# Designing a minibinder for a cytochrome b5 heme-binding domain protein

The target is a cytochrome b5 heme-binding domain-containing protein from Bacillariophycidae: MMPNPLSLISGKGELPEVEQLGTISLEELNQYHCNNPDRRCLCLFGKIYDVTAAVNSYGPEGAYKEYAGHDMTLTIGAHVTGDKWLDKFVKLDEKMHNSAKNWSEYYDTKYPVCGRLDKWDEDYESWPELTDEEKEQLKKGCCIM

The starting binder has 67 residues: PLTREERFERFAAFYPGYSEEDVRAIYDERLEPALPELRDRATQPAAFVPIVPPGAADDAVELLGIP

The predicted pose of the binder on its target:
């Protein structure tokens, strides 16, 4: 799998040091939403990224504000939008997993990591499968077919 | 400046494991028509999120050579 070329652009600068959260719960992650004045975070593959400095993206007026405070692994892997796909902890098929992994490499170079989500310390293979209905909804919502 | 084909080749790297036919259809139908809006960093429509992930729009504009 070739590396995501966006990482070459975002990786040109050093990432700032940020206060570490350690391992936190989903309820705690959700507190770092777009309207949190002190800290805003995203989660992908269990890594929690501090996006506080990106106020124009994830702050109260940001185009991506809905992602702050949430795990977005499924939405990124499936190329979909919508609140029902945030904080959704299901097994991904190979294409979804590889796509989300490709983008996680980009985020590793763009935003400082500040913690982990405890949900991702669970046995991944024990997570539910997507239902047939959910799979059909994802296909219809995906910009890539 | 990139040619359209050079831009497509960089775009296709965002979607490993997809056929060239599928990615080209998305490029022609979704990305290319949206290039003017993608250039406007103050208004990044939510519809671009499935094409590029949250926060990637400015970096994608640079990588893809969008004028």
């Amino acid at each position: 799998m070739m590396p995501n070329p966006l990482s070459l652009i975002s990786g040109k600068g050093e990432l700032p040091e940020v206060e570490q959260l350690g391992t936190i719960s989903l309820e705690e992650l959700n507190q770092y939403h777009c309207n949190n004045p002190d800290r805003r975070c995203l989660c992908l593959f269990g890594k929690i990224y501090d996006v506080t400095a990106a106020v124009n993206s994830y702050g109260p007026e940001g185009a991506y504000k809905e992602y702050a405070g949430h795990d977005m692994t499924l939405t990124i892997g499936a190329h979909v939008t919508g609140d029902k796909w945030l904080d959704k902890f299901v097994k991904l098929d190979e294409k979804m997993h590889n796509s989300a992994k490709n983008w996680s490499e980009y985020y590793d170079t763009k935003y400082p990591v500040c913690g982990r989500l405890d949900k991702w310390d669970e046995d991944y293979e024990s997570w539910p499968e997507l239902t047939d209905e959910e799979k059909e909804q994802l296909k219809k919502g995906c910009c890539i077919m | 400046p990139l040619t359209r084909e050079e831009r497509f080749e960089r775009f296709a790297a965002f979607y490993p494991g997809y056929s060239e036919e599928d990615v080209r259809a998305i490029y022609d139908e979704r990305l290319e028509p949206a290039l003017p809006e993608l250039r406007d960093r103050a208004t990044q429509p939510a519809a671009f999120v499935p094409i590029v992930p949250p926060g990637a729009a400015d970096d994608a504009v640079e990588l893809l050579g969008i004028p």

The target's site includes a nonpolar patch (P5, L6, I9), an aromatic cluster (Y58, Y64, W103, Y106, Y107) bordered by K110, and a flank formed by H79, K95 and the C-terminal tail. The binder meets it mainly with helices 1 and 4 and their adjoining loops. All structures and binding outcomes here are computed predictions, not laboratory measurements.

Each step makes several substitutions in the best design so far, and they carry forward only if predicted binding improves.

## The binder's loops and neighbouring helices

Step 1 is Y18I/A46E/P53M/L63M. Binder Y18 rests on target K95, P53 on target W103 and Y107, and L63 on the nonpolar patch, while A46 has no steady partner. When these substitutions enter the starting design, predicted binding is greatly weakened. No reliable pose emerges. Losing a rigid proline against the aromatic cluster is one possible cause.

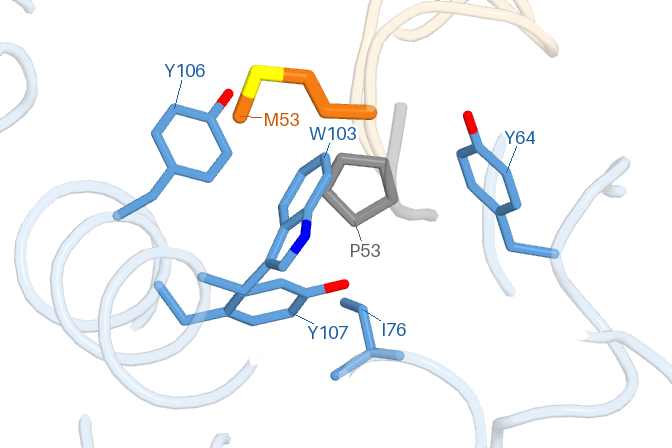
P53M near target W103, Y106 and Y107, with the old side chain gray, the new one orange and target residues blue. Dashes in these pictures mark polar contacts in a single prediction; the text counts only contacts that most of the models share.

Step 2 is Y18W/P45Q. Binder Y18 lies against target K95, and P45 makes no lasting contact. After these substitutions, the binder is predicted to bind tighter, and both carry forward. W18 touches target H79 as well as K95, Q45 grazes target A63, and binder P50 eases off target T81. The larger indole may bridge the flank better than a phenol does.

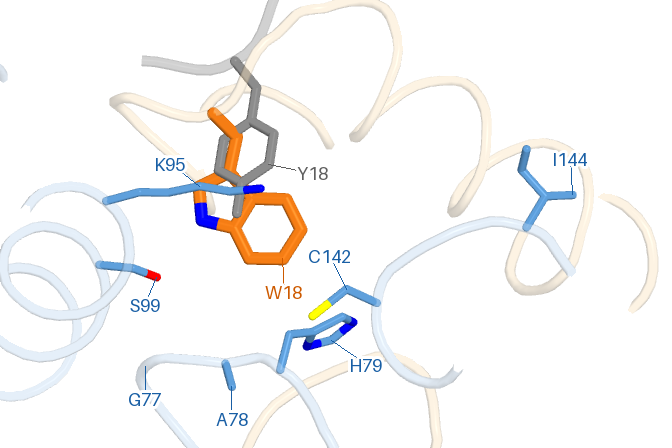
Y18W with target H79, K95, C142 and I144.

Step 3 is A13V/P16V. Binder A13 touches target P5, and P16 touches target M1 and N102. The pair, placed in the best design so far, shifts predicted binding unfavorably. V13 reaches target P5 and L6, while V16 meets target P5 and N102 and makes a backbone hydrogen bond to S99. However, the pose moves, and binder G55 loses its bond to target K110. Proline may help hold the loop in register.

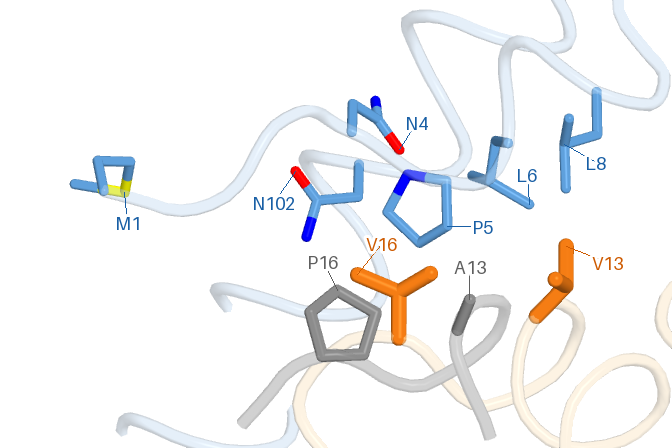
P16V and A13V with target M1, P5, L6 and N102.

Step 4 is E29R/D59N. Binder E29 only brushes the target's tail, whereas D59 lies against target I9 and Y106, hydrogen-bonds to Y106 and forms a salt bridge with K110. When the pair is introduced, modelled binding is much weaker, with no dependable pose. Asparagine keeps aspartate's size but lacks its charge, so the salt bridge is a plausible loss, although the charge reversal at 29 could contribute.

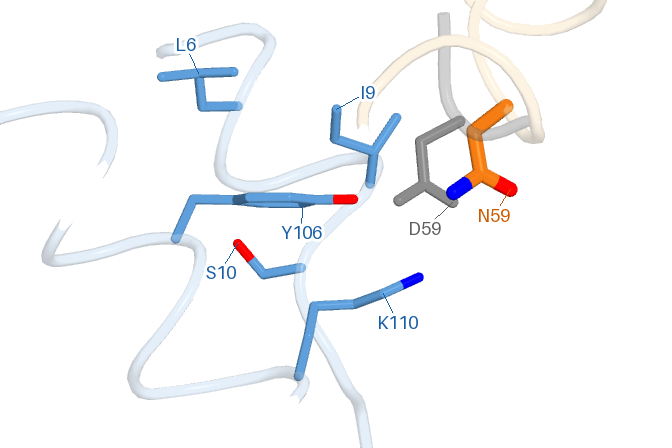
D59N with target I9, Y106 and K110.

Step 5 is Y15D/E29I/R30K/G55D. Binder Y15 touches and hydrogen-bonds to target H79, E29 skims the tail, and R30 bonds to the backbone of target G141. The G55 backbone bonds to target Y58, Y106 and K110. After these substitutions, the binder is expected to bind more loosely. D15 hydrogen-bonds to target S99 and W103, and D55 to target S57 and Y111, but I29 and K30 have no steady partners, and binder P54 loses its bond to target Y58. The new bonds may not repay the cost of stripping water from the carboxylates.

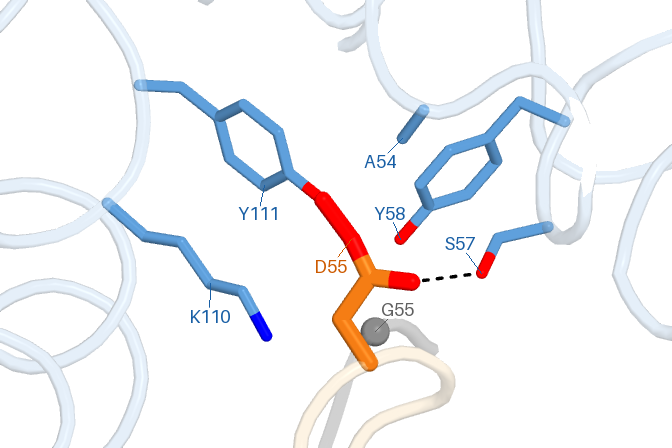
G55D with target S57, Y58, K110 and Y111.

## The nonpolar patch, the aromatic cluster and the tail

Step 6 is A13I/D22E/P50G/L63Y. Binder A13 touches target P5, D22 pairs with target K95, P50 grazes target H79 and T81, and L63 covers the nonpolar patch. Placed in the best design so far, this set shifts predicted binding favorably and is kept. I13 stays on target P5, Y63 meets target P5 and L6, E22 retains the salt bridge, and G50 skims target T81. Binder P16 gains contact with target N98 and S99. Larger side chains may cover the patch better, but no substitution can be credited alone.

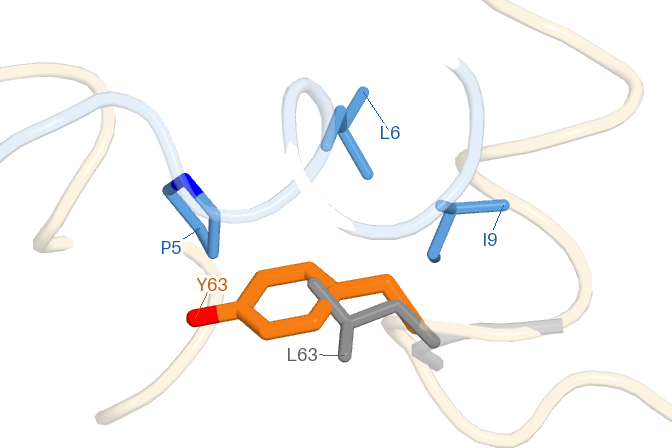
L63Y with target P5, L6 and I9.

Step 7 is I13H/A56Y. Binder I13 sits on target P5, and A56 nestles against target W103 and Y106. When these substitutions are made, predicted binding falls sharply, and the binder cannot be placed with confidence. A tyrosine ring may not fit where alanine's methyl group sits, and histidine brings polarity to a nonpolar surface.

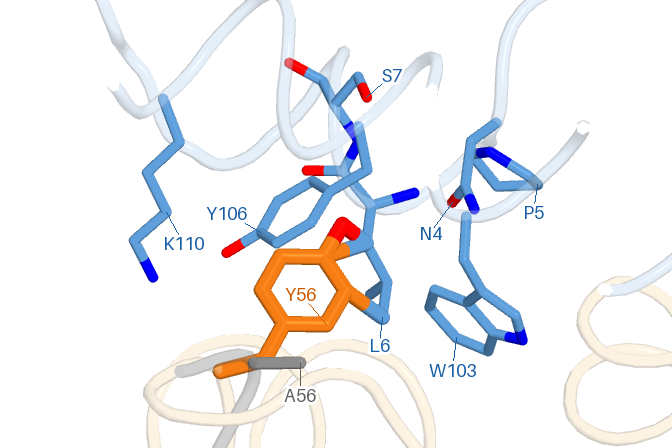
A56Y with target L6, W103 and Y106.

Step 8 is E29F/F48L. Binder E29 now rests on target C143, and F48 lightly touches target Y64. After the change, the binder is predicted to hold more loosely. F29 only grazes target C143, L48 has no steady contact, and binder I26 leaves target C142, although Q45 gains target Y64. Poorer packing at the edges of the site may explain the decline.

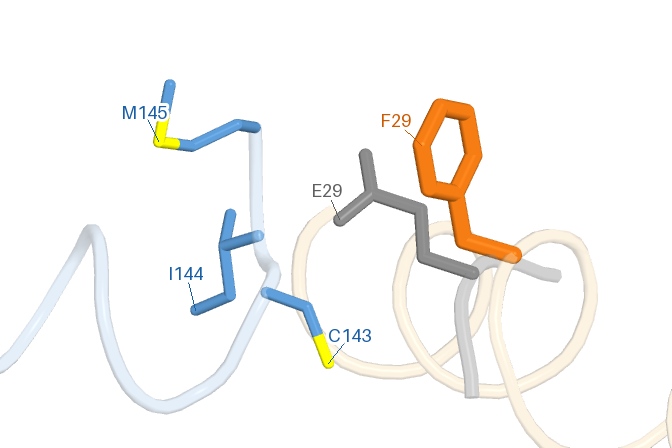
E29F with target C143, I144 and M145.

Step 9 is E29P/V52T/A56R/A57V. Binder E29 contacts target C143, V52 brushes target Y64, A56 meets target W103 and Y106, and A57 has no regular partner. In the best design so far, these substitutions shift computed binding very unfavorably, leaving no trustworthy pose. Arginine could crowd the aromatic cluster, and proline could disrupt binder helix 2.

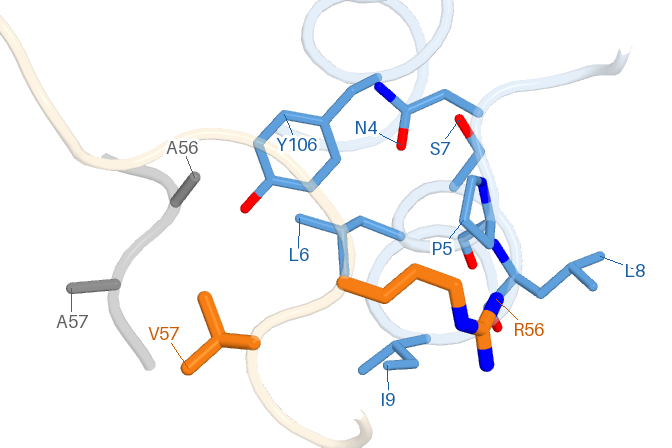
A56R and A57V, overlaid on the earlier design's pose, with target L6, I9 and Y106.

Step 10 is I13R/V49A/A56L/Y63I. Binder I13 and Y63 lie on the nonpolar patch, V49 on target A63 and Y64, and A56 on target W103 and Y106. When this set is introduced, predicted binding is severely weakened, and no clear pose forms. Leucine is nonpolar like alanine, so any trouble at 56 is probably one of size, though the other substitutions could also spoil packing.

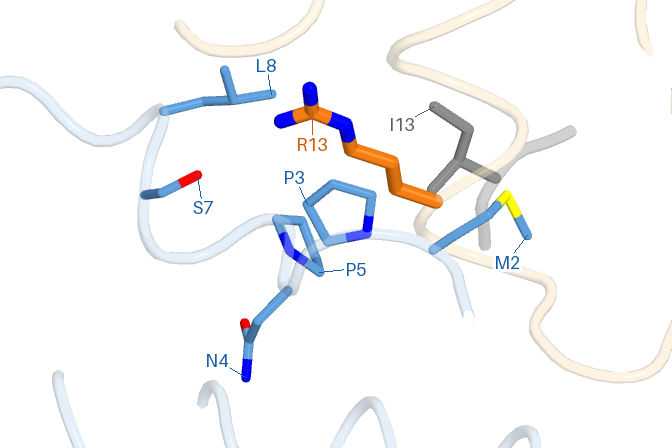
I13R with target N4, P5 and L8.

## Helix 1 and the loop facing target H79

Step 11 is R7M/Y15R. Binder R7 has no steady target contact, while Y15 lies against target H79 and hydrogen-bonds to it. After these substitutions, the binder is expected to bind tighter, and both carry forward. M7 also lacks a partner, and R15 touches target H79 without the hydrogen bond. Nearby, binder I13 gains target L6, and F14 trades target P5 and L6 for I9 and a backbone bond to W103. The substituted residues' own contacts do not explain the gain, which may come from this resettling of helix 1.

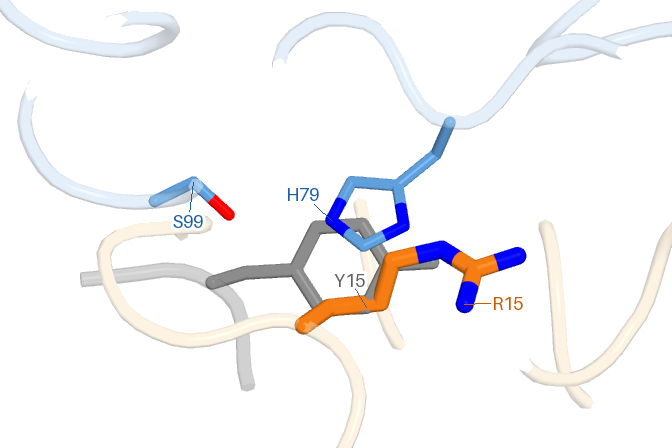
Y15R with target H79 and S99.

Step 12 is I13V/F14A/R15M/E22H. Binder I13 spans the nonpolar patch, F14 contacts target I9 and W103, R15 touches target H79, and E22 pairs with target K95. Placed in the best design so far, the set shifts predicted binding strongly for the worse. The pose is too uncertain to read. Smaller side chains at 13 and 14 probably leave gaps, and a mostly neutral histidine cannot replace the salt bridge.

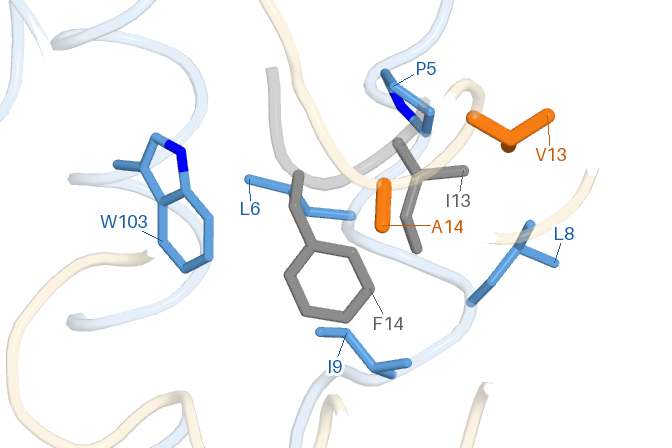
F14A and I13V, overlaid on the earlier design's pose, with target P5, L6, I9 and W103.

Step 13 is I13R/F14L. Binder I13 covers target P5, L6 and I9, and F14 lies against target I9 and W103. When the pair is introduced, modelled binding is greatly weakened. R13 merely brushes target P5, while L14 touches target P5, L6 and W103 and keeps the backbone bond to W103. Binder P16 loses its hold on target P5, S99 and W103. A charged side chain probably suits this patch poorly, and leucine may not fully replace the ring.

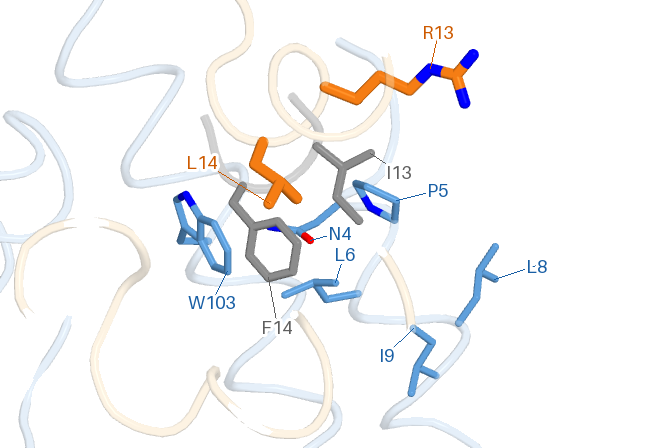
F14L and I13R with target P5, L6, I9 and W103.

## The rim at target Y64 and the centre of the site

Step 14 is Q45L/V61T. Binder Q45 skims target A63, and V61 has no consistent contact. After these substitutions, the binder is predicted to bind far more loosely. L45 settles on target A63 and Y64, yet binder F14, P16 and F48 lose their backbone bonds to target W103, S99 and Y64, respectively. Either substitution might disturb how the binder sits, outweighing the local gain.

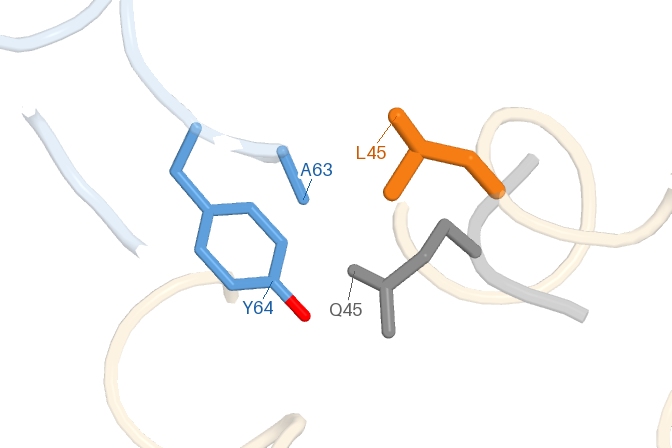
Q45L with target A63 and Y64, the old binder overlaid on the new pose.

Step 15 is V49Y/D59Y. Binder V49 touches target A63 and Y64, and D59 engages target I9, Y106 and K110. Added to the best design so far, the tyrosines shift predicted binding very unfavorably, with no convincing pose. As in step 4, removing the charge opposite target K110 is a likely cause, here alongside extra bulk.

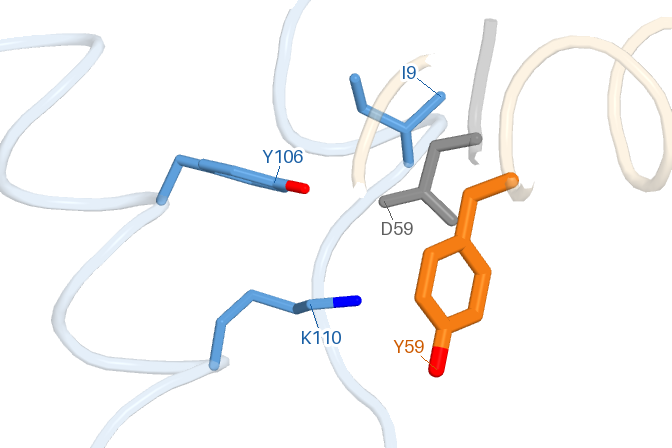
D59Y with target I9, Y106 and K110.

Step 16 is R15Q/A56I. Binder R15 rests on target H79, and A56 on target W103 and Y106. When both are replaced, computed binding drops steeply, and the pose is unresolved. Branched isoleucine may overfill the space at 56, consistent with the other enlargements there, although R15Q could share responsibility.

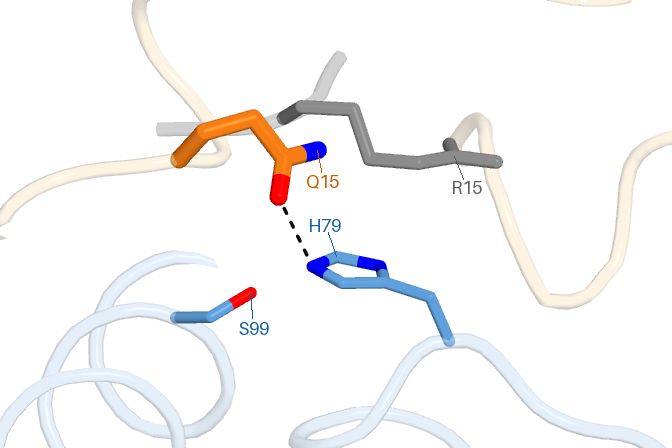
R15Q with target H79 and S99.

Step 17 is P16Y/W18L/F48V/Y63V. Binder P16 contacts target P5, S99, N102 and W103, and W18 spans target H79, K95 and C142. The F48 backbone bonds to target Y64, and Y63 touches target L8 and I9. After these substitutions, the binder is expected to bind much more loosely, and no reliable pose is found. Freeing the loop and shrinking the aromatic side chains may cost both shape and packing.

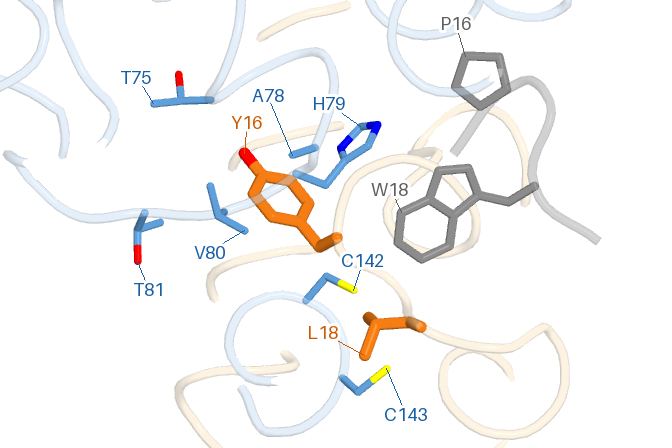
P16Y and W18L, overlaid on the earlier design's pose, with target H79, T81 and C142.

## What the target wants from a binder

The best design overall comes from step 11 and is predicted to bind far better than the start. It carries R7M/A13I/Y15R/Y18W/D22E/P45Q/P50G/L63Y.

Its sequence is: PLTREEMFERFAIFRPGWSEEEVRAIYDERLEPALPELRDRATQQAAFVGIVPPGAADDAVEYLGIP

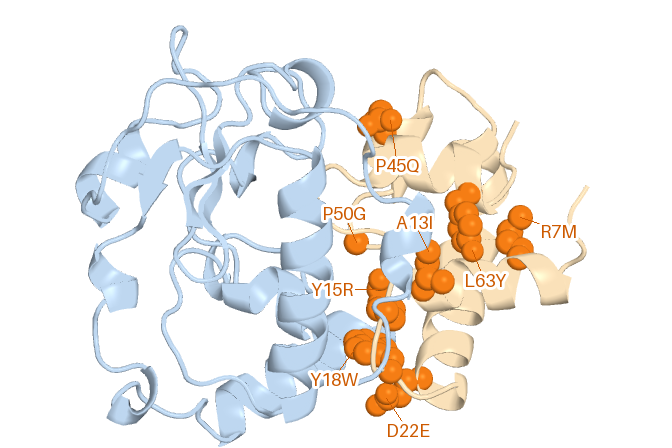
The final complex, with the target pale blue, the binder pale orange and side chains that differ from the start as orange spheres.

Because no substitution is tested alone, each preference is an inference. The predictions favor substantial nonpolar or aromatic side chains at binder I13, F14 and Y63, covering the target's nonpolar patch and W103. On the flank, they favor binder R15 and W18 against target H79, with an acidic residue at 22 opposite target K95.

At the aromatic cluster, they favor keeping the binder's compact P53, P54, G55 and A56, with backbone hydrogen bonds from P54 and G55 to the target's tyrosines and K110. They also favor a negative charge at binder 59, facing target K110, and proline at binder 16.

The changes to avoid are enlarging binder A56, neutralizing D59, shrinking F14 and putting a polar or charged residue at 13. New contacts elsewhere do not improve predicted binding when they come at the cost of the loops' backbone hydrogen bonds.